Nanobody design against a bdelloid LysM domain-containing protein

The target is a LysM domain-containing protein from Bdelloidea.

Target sequence, possibly a single domain: MSQYVVKAGDNLWDIAEKLLGDGHRHEEIQRINNLTSADIRPGQILMIPGQGHGATNHVTTSHSNISHGNTSISKDEFDTALTSNNYPVQHRKYDYFIQSIDDASIATKSEAAMYLATLLHESSGLRVTKENPNSESNRAYGTYIGRGYIQLSSEANYRAASHDLGEDYVTYPDSVSQDPHAWNVSAWYWKNQVHQHVKNGFTATVTHGIRPLEPHIHERKIIYGNVCKAFHVHQQQ

Starting nanobody, numbered sequentially: DVQLQESGGGLVQAGGSLRLSCAASGSLASMDNKGWWRQAPGKEREFVARISSSLEIDLADSVKGRFTISIDSAENTLALQMNRLKPEDTAVYYCFAIDFGRYWGQGTQVTVSS

All structures and binding effects described here are predictions, not measurements.

Trial 1 makes p.Arg50Gln and p.Asp58Trp in the binder's CDR2. Arg50 hydrogen-bonds to the backbone of target Arg139 and rests on Ala140, while Asp58 forms a salt bridge with that arginine. The binder is now predicted to bind less readily, so the starting design remains the current lead. The variant cannot be placed reliably; losing the polar grip on Arg139 is a plausible cause.

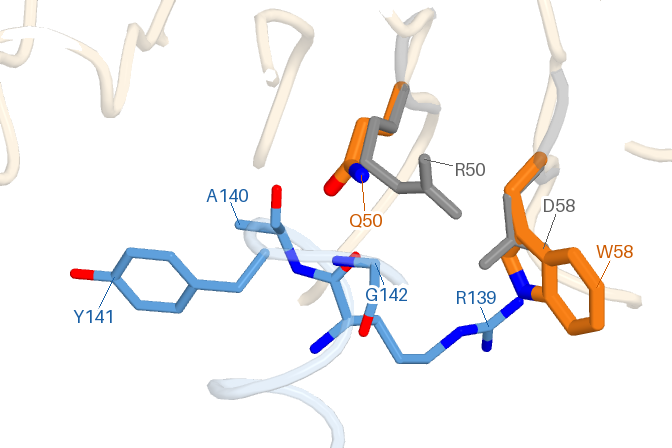
p.Arg50Gln and p.Asp58Trp overlaid on the earlier pose near target Arg139 and Ala140, with old side chains gray, new ones orange and target residues blue. These views use one predicted model apiece and draw its polar contacts as dashes; the text follows the consensus of the predictions, so the two can differ.

Trial 2 pairs p.Asp32Ala in CDR1 with p.Phe100Leu in CDR3. Asp32 hydrogen-bonds to the target backbone at Glu155 and Ala156, despite the glutamate's like charge, and Phe100 lies against target Ala156 and Asn157. The mutations weaken predicted binding and are dropped. No dependable pose emerges, and either could have loosened the hold on this helix.

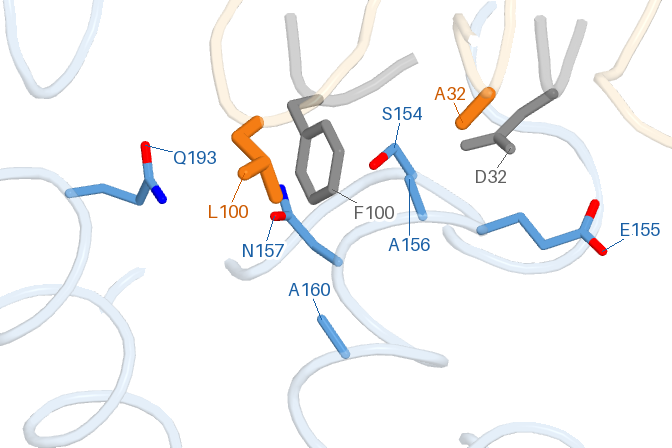
p.Asp32Ala and p.Phe100Leu beside target Glu155, Ala156 and Asn157.

Trial 3 makes p.Asp99Tyr and p.Arg102Met in CDR3. The backbone of Asp99 hydrogen-bonds to target Ser154, and Arg102 sits near the similarly charged target Arg211. This binder is predicted to bind far more strongly and becomes the current lead. Tyr99 keeps the backbone bond and reaches target Ile45 and Ala156, while Met102 settles against target Tyr141. Binder Val2, Ser27 and Phe100 gain contacts with target Ile45, Gly43 and Met47, respectively. Relief of charge repulsion and added nonpolar contact are both possible reasons.

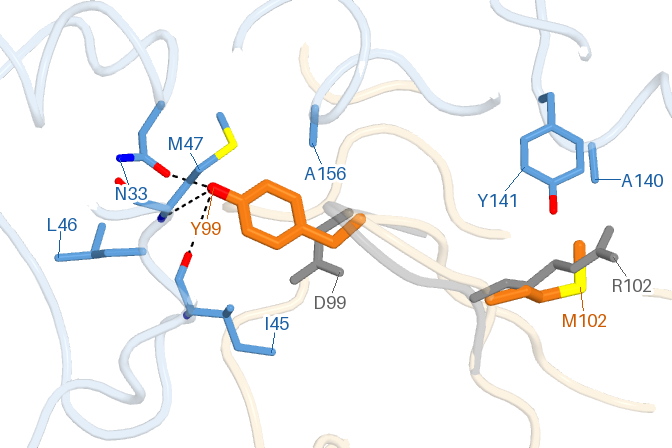
p.Asp99Tyr and p.Arg102Met near target Ile45, Tyr141 and Ala156, with the old binder overlaid on the new pose.

Trial 4 introduces p.Asp32Trp and p.Asn33Ala in CDR1. Both original residues hydrogen-bond to the target backbone, Asp32 at Glu155 and Ala156, and Asn33 at Tyr141. The computed outcome is a large loss of binding, and neither is kept. The pose is uncertain, but lost hydrogen bonds or crowding by tryptophan could be responsible.

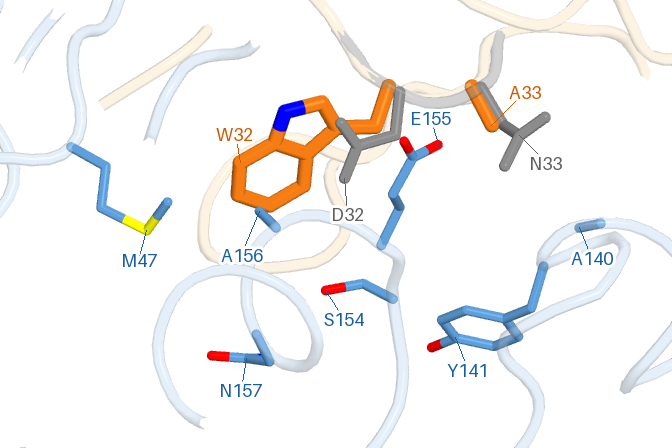
p.Asp32Trp and p.Asn33Ala overlaid on the earlier pose near target Tyr141, Glu155 and Ala156.

Trial 5 tests p.Tyr99Asn, replacing the ring that touches target Ile45 and Ala156. The binder is expected to bind about as before, and the current lead stands. Asn99 retains only the backbone bond to target Ser154, suggesting that the ring's packing adds little.

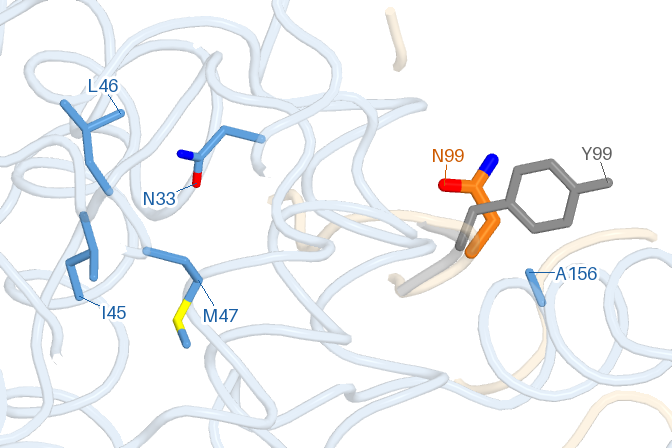
p.Tyr99Asn beside target Ile45 and Ala156.

Trial 6 makes p.Phe100Gln, where the phenyl ring meets target Met47, Ala156 and Asn157. The mutation weakens modelled binding and is discarded. Gln100 holds on to Asn157 alone, binder Val2 leaves target Ile45, and binder Ser27 and Tyr99 lose their backbone bonds. The large hydrophobic ring probably helps seat the surrounding loops.

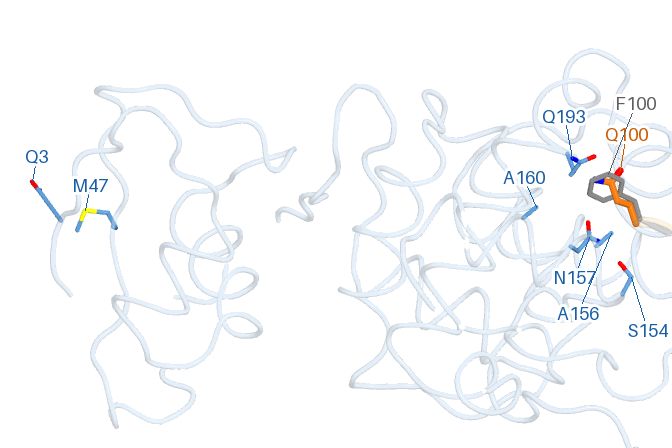
p.Phe100Gln beside target Met47, Ala156 and Asn157.

Trial 7 combines p.Ala29Ser, at a CDR1 position without steady target contact, with p.Tyr99Asp, which takes the ring away from target Ile45 and Ala156. This binder is predicted to bind about as strongly as the current lead, which stays. Asp99 keeps the backbone bond to target Ser154, but the pose shifts and contacts with target Gly43, Ile45 and Met47 disappear. Since restoring aspartate costs so little, p.Arg102Met probably supplies most of the gain in trial 3, unless Ser29 compensates here.

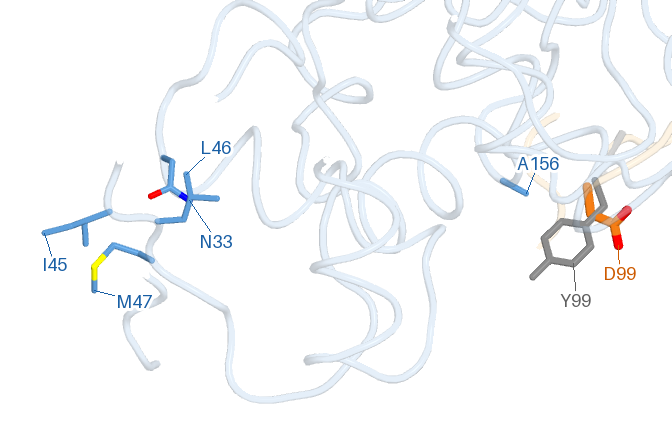
p.Tyr99Asp beside target Ile45, Met47 and Ala156.

Trial 8 makes p.Leu28Ile in CDR1 and p.Gly101Arg in CDR3. Neither original residue touches the target consistently. The outcome is an improvement in predicted binding, and both mutations enter the current lead. Ile28 still has no steady contact and Arg101 only grazes target Pro212. Elsewhere, binder Asp32 gains a salt bridge with target Arg159, while binder Val2 leaves target Ile45. The benefit may come indirectly from loop positioning and cannot be assigned to either mutation.

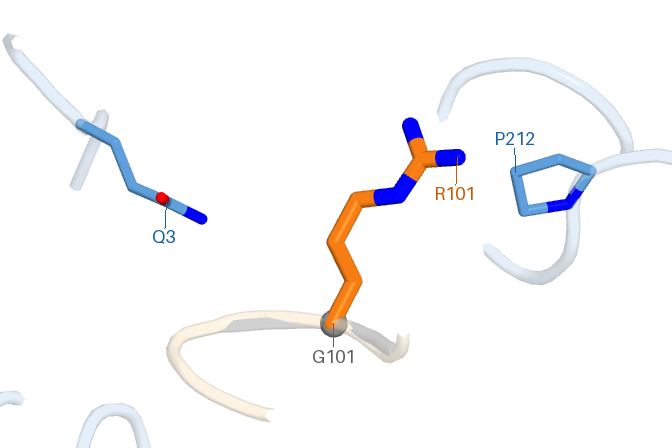
p.Gly101Arg near target Gln3 and Pro212.

Trial 9 pairs p.Ser27His with p.Ile98Leu. Ser27 in CDR1 bonds backbone to backbone with target Gly43, and Ile98 in CDR3 rests on target Ala140 and Tyr141. The binder is now predicted to bind far less readily, and the pair is dropped. In a shifted pose, His27 has no steady partner, Leu98 trades Ala140 for target Ser154, and the salt bridge to target Arg159 breaks. Either change in shape could have disturbed the fit.

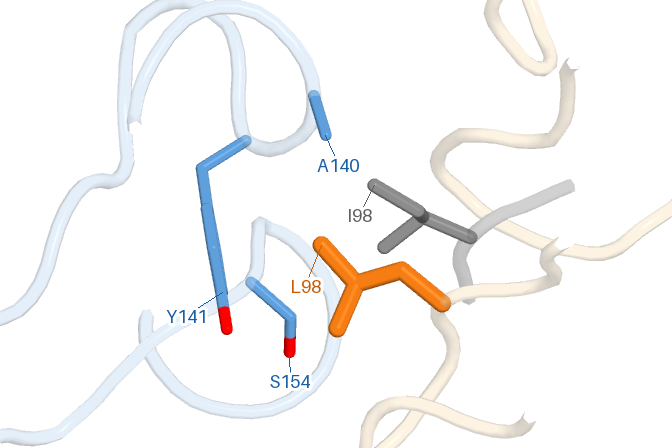
p.Ile98Leu beside target Ala140, Tyr141 and Ser154.

Trial 10 tests p.Tyr99Phe. In the current lead, Tyr99 touches target Gln3, Ile45, Met47 and Ala156 and hydrogen-bonds to target Asn33 and Arg159. The mutation leaves computed binding essentially as is, so tyrosine stays. Phe99 packs similarly, adds target Leu46 and keeps the backbone bond to Ser154. The hydroxyl's hydrogen bonds appear dispensable.

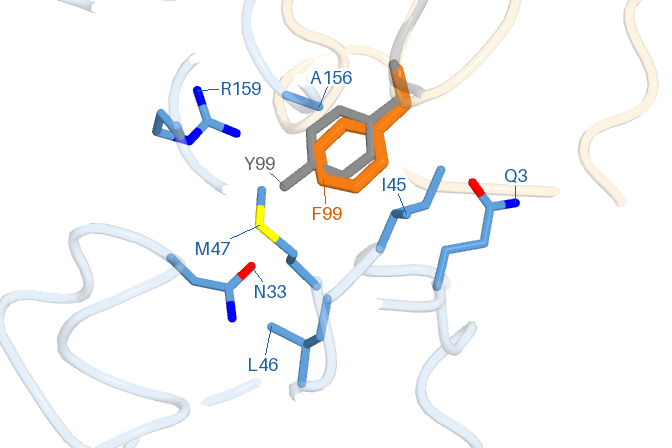
p.Tyr99Phe among target Asn33, Ile45, Met47 and Arg159.

Trial 11 makes p.Tyr99Trp at that same site, together with p.Arg101Tyr, where arginine brushes target Pro212. This binder is predicted to bind more weakly than the current lead and is set aside. Trp99 contacts target Asn33, Met47 and Ala156 but loses Gln3 and Ile45, and Tyr101 only skims the surface around target His208. Binder Asp32 loses its salt bridge, perhaps because one of the new rings displaces the loops.

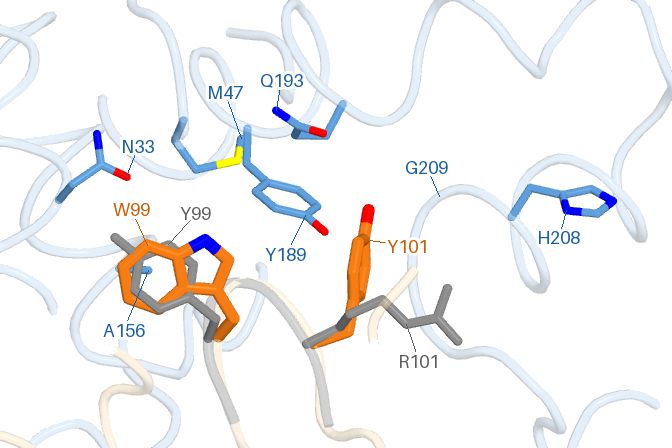
p.Tyr99Trp and p.Arg101Tyr near target Met47, Ala156, Tyr189 and His208.

Trial 12 combines p.Leu59Asp in CDR2 with p.Tyr99Ile. Leu59 bonds through its backbone to target Arg139, while Tyr99 spans the target's Ile45 strand and Ala156 helix. The modelled outcome is a large loss of binding, and neither is kept. Both positions retain their backbone bonds, but the Ile99 side chain reaches only Ile45. Position 99 tolerates reduced packing in earlier trials, so these contacts do not explain the loss; isoleucine's branching or the new charge at 59 may matter.

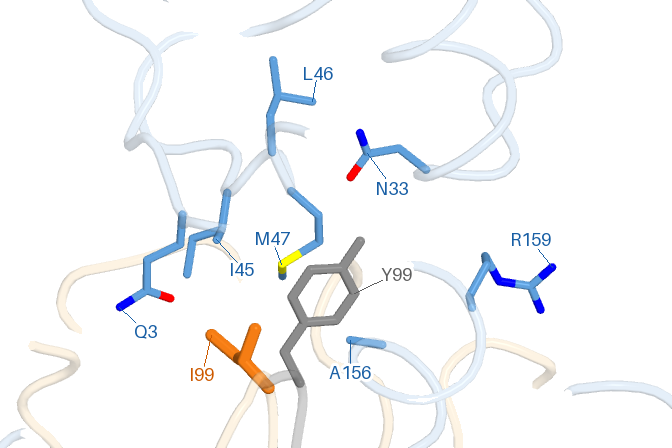
p.Tyr99Ile among target Gln3, Ile45, Met47 and Ala156.

Trial 13 makes p.Gly26Val in CDR1, where glycine lightly touches target Gly43. The binder is now expected to bind more readily and becomes the current lead. Val26 nestles against target Val5 and Ile45, probably covering a hydrophobic strand surface that glycine cannot reach.

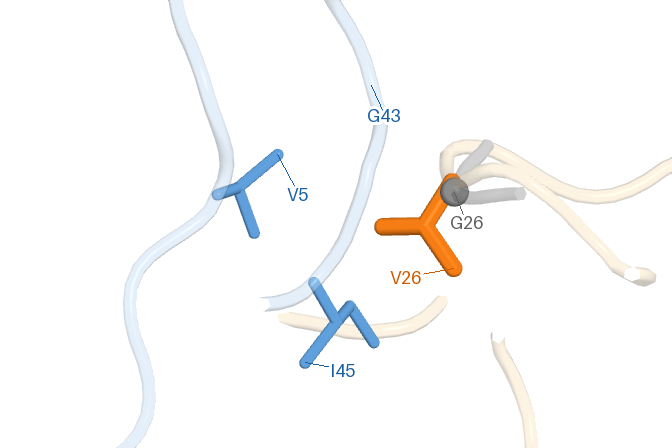
p.Gly26Val beside target Val5, Gly43 and Ile45.

Trial 14 tests p.Phe100Ala. The ring now contacts target Met1, Ser2, Gln3, Met47, Ala156 and Asn157. The mutation weakens predicted binding and is not retained. Ala100 makes backbone bonds to target Ser154 and Asn157, but its methyl group meets only Met47. As with glutamine, lost packing is the likely cause.

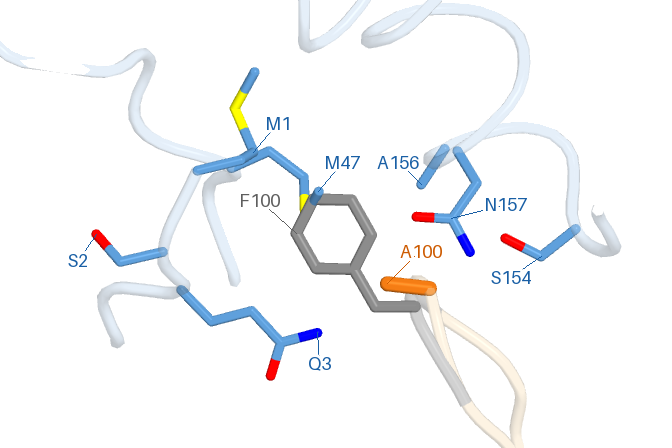
p.Phe100Ala among target Met1, Gln3, Met47, Ala156 and Asn157.

The best design overall comes from trial 13 and is predicted to bind far better than the start. It carries p.Gly26Val, p.Leu28Ile, p.Asp99Tyr, p.Gly101Arg and p.Arg102Met.

Final sequence: DVQLQESGGGLVQAGGSLRLSCAASVSIASMDNKGWWRQAPGKEREFVARISSSLEIDLADSVKGRFTISIDSAENTLALQMNRLKPEDTAVYYCFAIYFRMYWGQGTQVTVSS

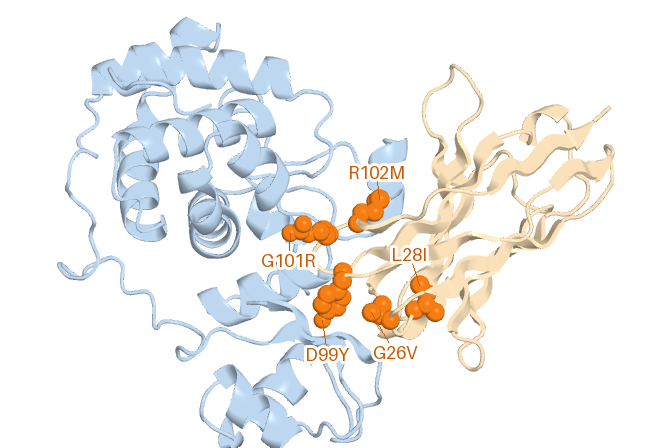
The final complex, with the target pale blue, the binder pale orange and side chains that differ from the start as orange spheres.

The predictions favor a binder that spans the target's strands and helices with well-fitted hydrophobic side chains. The clearest cases are valine at 26, against target Val5 and Ile45, and phenylalanine at 100, between target Met47 and the Ala156 helix. Less directly, they favor an uncharged methionine at 102 beside target Tyr141, and Ile28 with Arg101 as a pair. Position 99 offers its backbone to target Ser154 and tolerates tyrosine, phenylalanine, asparagine and apparently aspartate.

They also favor keeping binder Arg50 and Asp58 around target Arg139, Asp32 near target Arg159, and binder Ser27, Asn33, Leu59 and Ile98, although all of these are tested only in paired mutations. They argue against a small or polar residue at 100 and, probably, a positive charge at 102 near target Arg211. Tryptophan and isoleucine at 99 warrant caution, since each appears only in a pair that lowers predicted binding.